User: The target is a bacterial 4-carboxymuconolactone decarboxylase: MAERSETDRDSSDQNRVPSTYKEFVKRFPALGRAHESIAKTVEDAGPLDAKTLALIKIGICVGAGLESALRSHVRRAMQHGATAAEVEQAILLGMNTIGFPRTVAAWSWATKQLERGV
The starting minibinder, 91 residues long, is: MERRRLRAPRVLDVFFEAYEFFSRFEDVNDVELISEMMDSYSKGFGDGVLAEYWLYKESPDGRYAYYFDAKVYREGDGEVVVAEIIRERLR

Backbone model:
């Protein structure tokens, strides 16, 4: 019936959405700081350049079935000079490791990302 | 299209705000989403960017796309994080 009535007053209160993560790092702050440092520490741990790291992360995401993460690393690979062919090859390595159907699914996620141009 | 722009001294502050934005529209596990944003880290490339966190997601029904982009810059003797979250309709 009428949902257009008095909806205008509550966007100022900010409290919110419960967050298990926030409660956890409040209770264990050293683990929160450690968590923040993981990705940076891994990227700094050796000599691989950003393009190579992104292509390897694409392959890991293919194996794990992680569409959002895979699309993020496709963007990152392209930012660092990877070609579409290089991105596709990184994905196709899954054919004889995780199998044809899951590899084609990952390829379609990557193709959609490449078409968006980001 | 909905857009949220964020500026904060720490990436976790930005991640909590991004989770709040995302949770208005999607049923998401906050530990998983914040971990995914944390894992999306890369060293910055150009333009004074020290680090970047970038993530793309779609709603489960495929009707909306979400972009999250957070960049870390030097500011004085500390850092500032500047971020944007976009929700746009795909079909």
């Amino acid at each position: 019936m009428a949902e257009r009535s008095e909806t205008d007053r509550d966007s100022s209160d900010q409290n919110r959405v419960p967050s298990t993560y926030k409660e956890f790092v409040k209770r264990f702050p050293a683990l929160g700081r450690a968590h923040e440092s993981i990705a940076k520490t891994v990227e700094d741990a050796g000599p691989l350049d950003a393009k190579t790291l992104a292509l390897i992360k694409i392959g890991i995401c293919v194996g794990a079935g992680l569409e959002s993460a895979l699309r993020s690393h496709v963007r990152r690979a392209m930012q660092h000079g990877a070609t579409a062919a290089e991105v596709e090859q990184a994905i196709l390595l899954g054919m004889n490791t995780i199998g044809f159907p899951r590899t084609v699914a990952a390829w379609s996620w990557a193709t959609k990302q490449l078409e968006r141009g980001v | 299209m909905e857009r949220r722009r964020l500026r904060a001294p720490r990436v976790l502050d930005v991640f909590f705000e991004a989770y709040e934005f995302f949770s208005r529209f999607e049923d998401v596990n906050d530990v998983e989403l914040i971990s995914e944003m944390m894992d999306s880290y890369s060293k910055g490339f150009g333009d004074g960017v020290l680090a970047e966190y970038w993530l793309y997601k779609e709603s489960p029904d495929g009707r909306y796309a979400y972009y999250f982009d957070a960049k870390v810059y030097r500011e004085g003797d500390g850092e500032v994080v500047v971020a944007e979250i976009i929700r746009e309709r795909l079909r």
Where do they meet?

Model: The binder's first two helices lie against target V17 to K22, H35 and E36. Its strands and a loop cover target A39 to D44 and S68 to H80, and reach R116. All structures and binding effects here are computed predictions, which experiments might not bear out.

User: What does D30->M do in the binder's second helix?

Model: Predicted affinity decreases sharply. D30 hydrogen-bonds to target S19 and to the backbone of T20 and Y21, where a helix begins. Aspartate suits such exposed backbone amides, and methionine probably cannot substitute. The design has no reliable pose, and the start remains the running best.

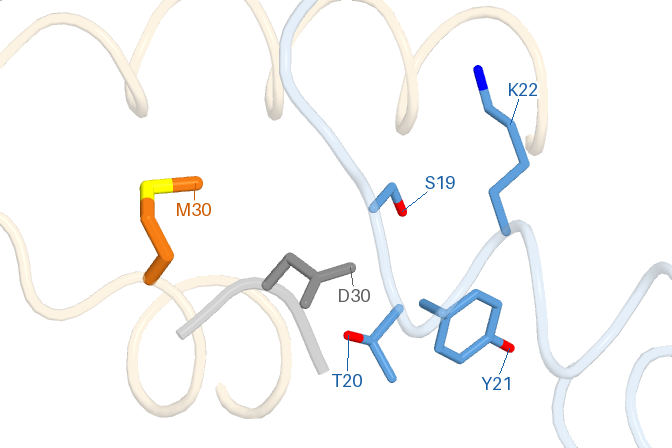
D30->M is overlaid on the earlier pose near target S19, T20, Y21 and K22, with the old side chain gray, the new one orange and target residues blue. Each close-up shows one of several predicted models, with close polar atoms joined by dashes; the text goes by what most predictions agree on, which may be fewer bonds.

User: And S42->P in its second strand?

Model: This design ranks far worse. S42 touches and hydrogen-bonds to target R76, whereas the proline version cannot be placed with confidence. Proline lacks a backbone NH and may distort the strand.

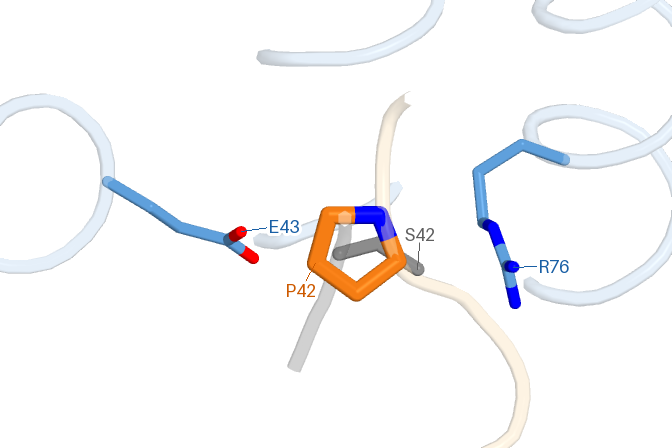
S42->P is overlaid on the earlier pose beside target E43 and R76.

User: What about S42->N?

Model: It ranks about level with the start. N42 still rests against target R76, but hydrogen-bonds to Q79 and H80 instead. Serine itself seems dispensable, which suggests that proline's problem is the backbone.

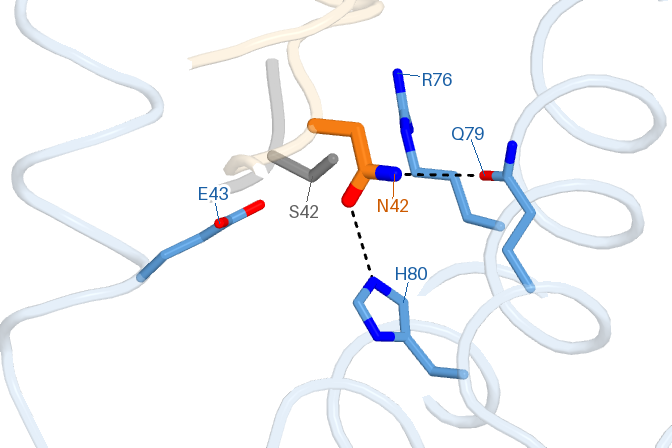
S42->N is shown with target E43, R76, Q79 and H80.

User: How does the neighbouring replacement K43->L fare?

Model: Predicted affinity is essentially unchanged. K43 makes a salt bridge with target D44 and a backbone hydrogen bond to E43, while leucine only grazes target E43 and R76. Binder Y56 also loses its hydrogen bond to target R71. New packing of binder W54 on target Q113 and binder L55 on target S68 may compensate.

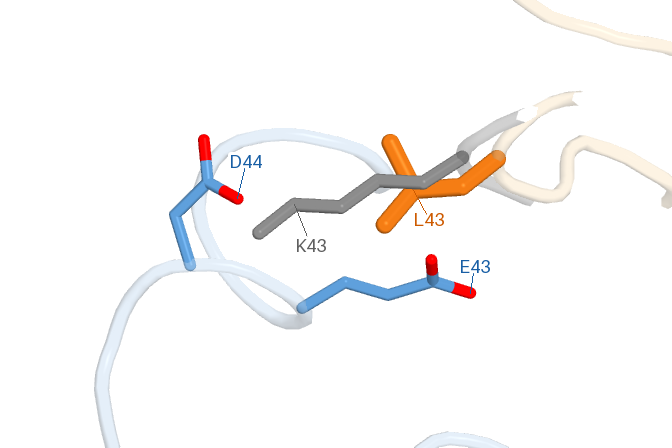
K43->L is shown with target E43 and D44.

User: What happens with D30->Y?

Model: It is a far poorer predicted binder, with no dependable pose. Tyrosine can hydrogen-bond, but its bulky ring probably cannot reproduce aspartate's fit against target S19, T20 and Y21. Both replacements here point to a need for a short, charged acceptor.

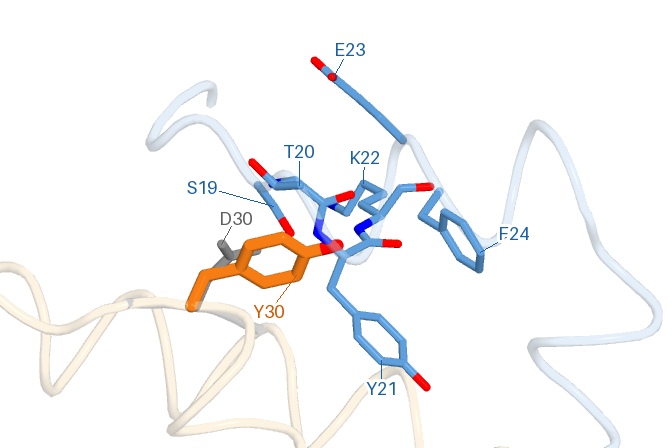
D30->Y is overlaid on the earlier pose near target S19 through F24.

User: And L12->I in the binder's first helix?

Model: The ranking hardly moves. Leucine touches target Y21 and E36, and isoleucine keeps only Y21, so the E36 contact seems to add little here.

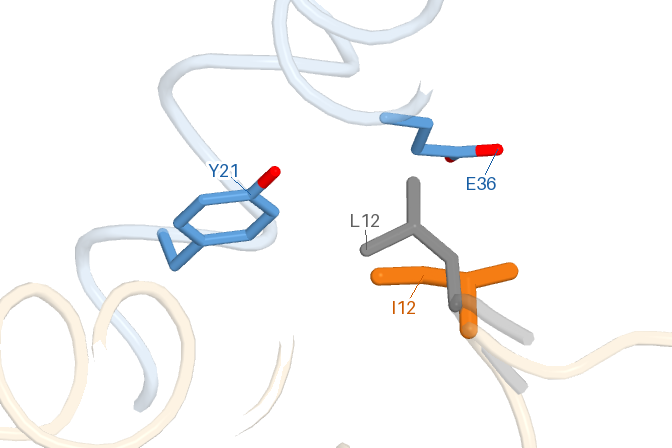
L12->I is shown with target Y21 and E36.

User: What does Y56->Q do in the third strand?

Model: Predicted affinity stays about the same. Y56 lies against target R71 and hydrogen-bonds to it, with backbone hydrogen bonds to S68 and S72 as well. Glutamine retains only the bond to S68, suggesting that the ring is not essential.

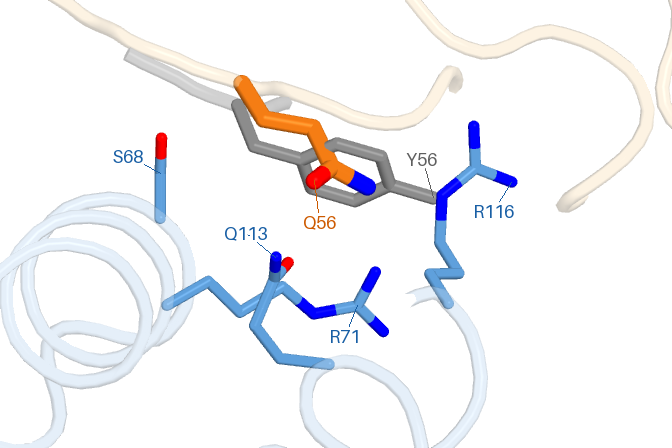
Y56->Q is shown with target S68, R71, Q113 and R116.

User: And K57->V, next along that strand?

Model: This is a comparable predicted binder. Either side chain only brushes target S68. Elsewhere, binder D39 gains a salt bridge to the target's own K57 and a hydrogen bond to its H73, and binder L55 meets target S68. Binder Y56 loses its hydrogen bond to target R71, and together these shifts bring no clear gain.

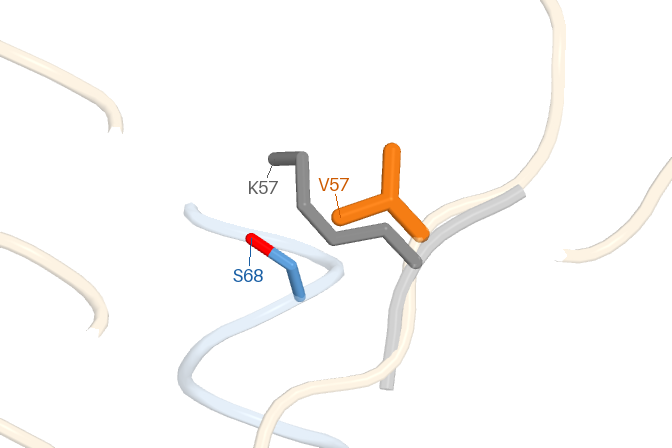
K57->V is shown with target S68.

User: How about V31->P in the second helix?

Model: Predicted affinity decreases greatly. V31 nestles against target T20 and Y21, and with proline no trustworthy pose emerges. Proline may spoil that packing or displace the adjacent binder D30.

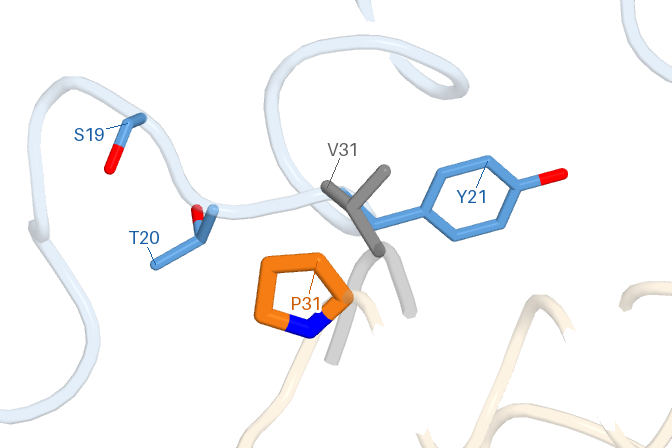
V31->P is overlaid on the earlier pose near target S19, T20 and Y21.

User: What about L90->K, near the binder's C-terminus?

Model: It ranks much the same. This loop leucine only skims target R116, and lysine finds no lasting partner, so there is apparently little to lose.

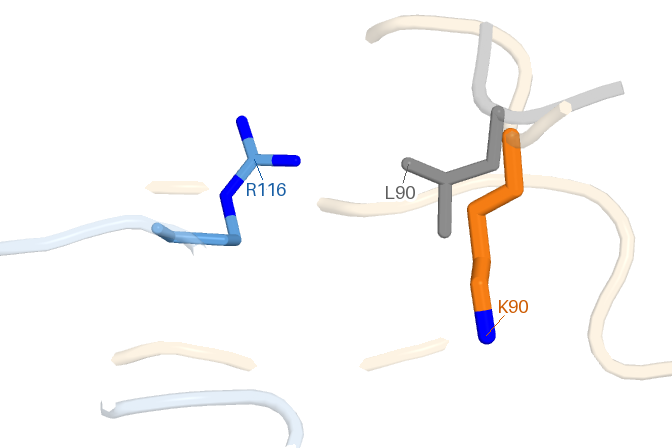
L90->K is shown with target R116.

User: What does Y56->F do?

Model: It leaves predicted affinity about where it is, so the start is still the running best. F56 keeps the backbone bond to target S68 and lies against R71 and R116, without the hydrogen bonds to R71 and S72. As with glutamine, the tyrosine hydroxyl appears unnecessary.

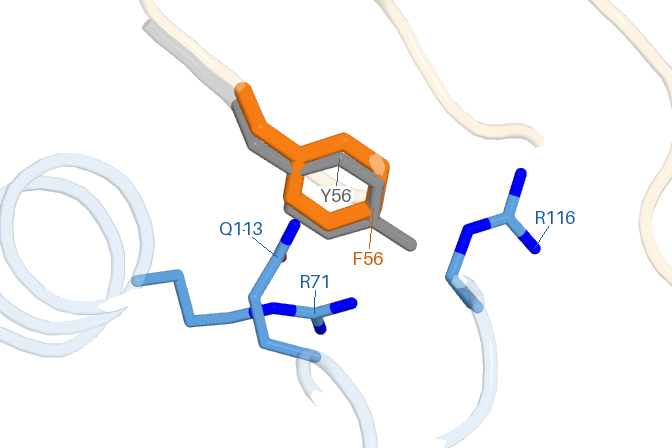
Y56->F is shown with target R71, Q113 and R116.

User: And Y67->E in the fourth strand?

Model: Predicted affinity increases, and this design becomes the running best. Tyrosine's hydrogen bond to target R116 gives way to a salt bridge, and pairing opposite charges plausibly explains the gain. Other shifts may contribute: binder E58 no longer sits close to the target's like-charged E67, and binder W54 and L55 gain packing on target Q113 and S68, respectively. Binder Y56 loses its hydrogen bond to target R71.

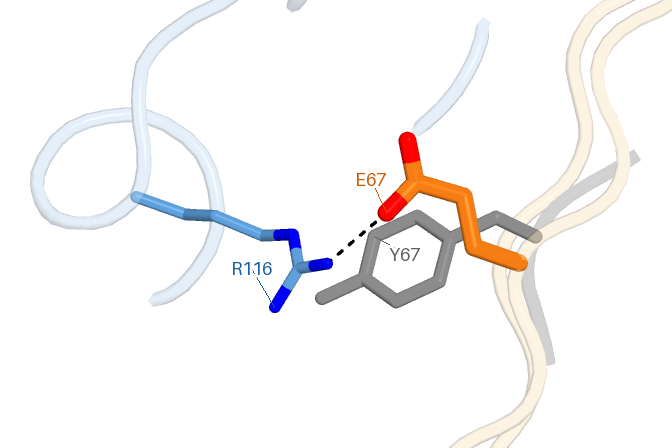
Y67->E is shown with target R116.

User: With that carried forward, what does E17->N do in the first helix?

Model: It ranks about even with the running best. Binder E17 has no consistent contact, whereas asparagine touches target S11 and Q14, hydrogen-bonding to Q14 and the S11 backbone. The pose shifts, and binder R24 forms a salt bridge with target E6. The contacts do not explain why this brings no benefit.

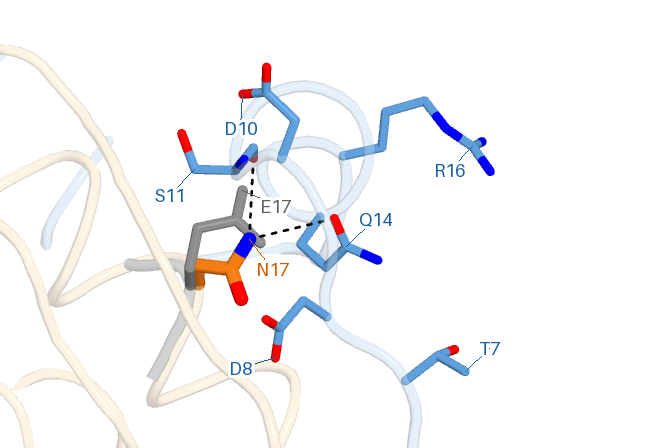
E17->N is shown with target T7, D8, D10, S11, Q14 and R16.

User: And E17->Q?

Model: Predicted affinity holds steady. Like glutamate, glutamine makes no persistent contact with the target. Neither replacement at this position is kept.

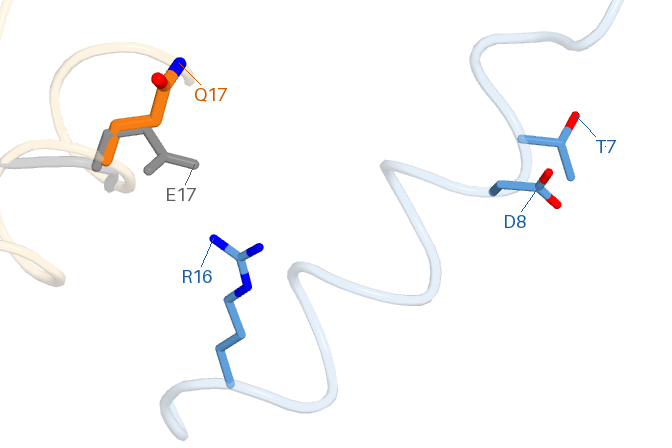
E17->Q is shown with target T7, D8 and R16.

User: How does M38->Y in the second helix fare?

Model: It is a better predicted binder, and the replacement joins Y67->E in the running best. Tyrosine preserves methionine's packing against target H35 and E36 and adds a hydrogen bond to E36. A ring carrying a hydroxyl probably suits this polar patch better than a nonpolar chain.

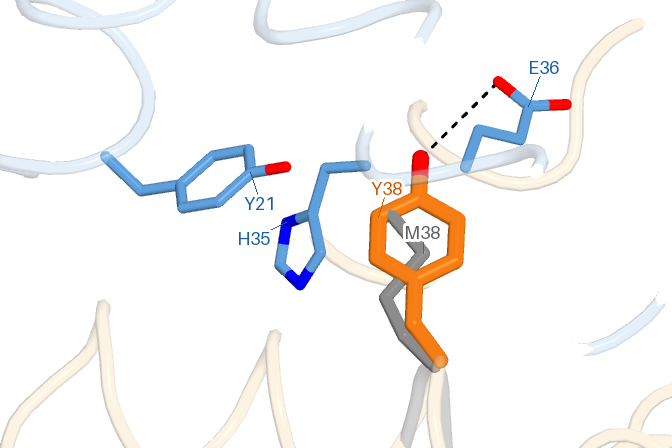
M38->Y is shown with target Y21, H35 and E36.

User: What about F45->K, in the loop after the second strand?

Model: The design ranks far worse and is not kept. F45 rests on target H80, while the lysine version has no convincing pose. Losing the ring-to-ring contact is a likely cause, and a positive charge near target R76 may add to the cost.

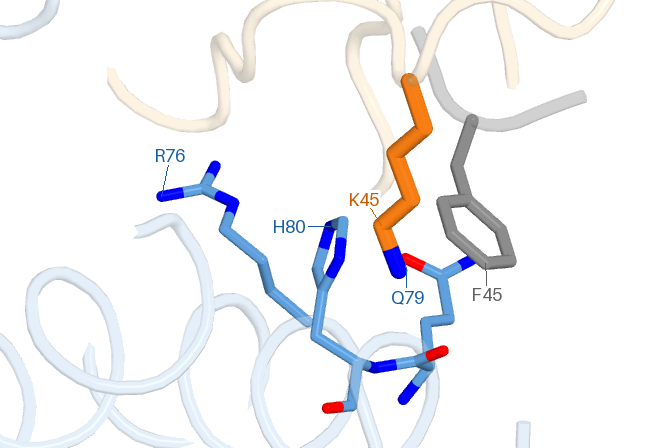
F45->K is overlaid on the earlier pose near target R76, Q79 and H80.

User: Which design is best overall?

Model: The one carrying Y67->E and M38->Y, which ranks far better than the start and has a confidently predicted interface. Its sequence is: MERRRLRAPRVLDVFFEAYEFFSRFEDVNDVELISEMYDSYSKGFGDGVLAEYWLYKESPDGRYAYEFDAKVYREGDGEVVVAEIIRERLR

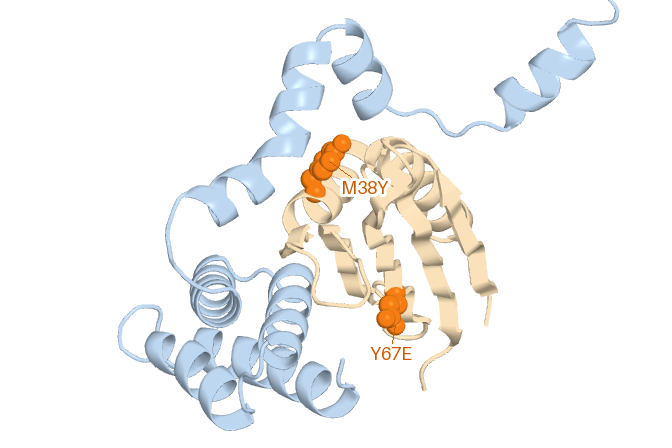
The whole final complex shows the target in pale blue and the binder in pale orange, with binder Y38 and E67 as orange spheres.

User: What does this target want from a binder?

Model: The predictions favor a short acidic side chain at binder position 30 to meet target S19 to Y21, with valine packing beside it at 31. They also favor an aromatic ring at 45 against target H80, tyrosine at 38 to pack and hydrogen-bond at target H35 and E36, and glutamate at 67 opposite target R116.

Around these, binder F16, Y19, I34, Y41 and W54 supply packing, and binder E52 and E58 pair with target R75 and R71, though no replacement tests their importance. Binder positions 12, 17, 43, 56, 57 and 90 tolerate the replacements tried, and 42 accepts asparagine, but extra contacts alone do not ensure higher predicted affinity. The predictions argue against long or bulky uncharged residues at binder position 30, proline at 31 or 42, and lysine at 45.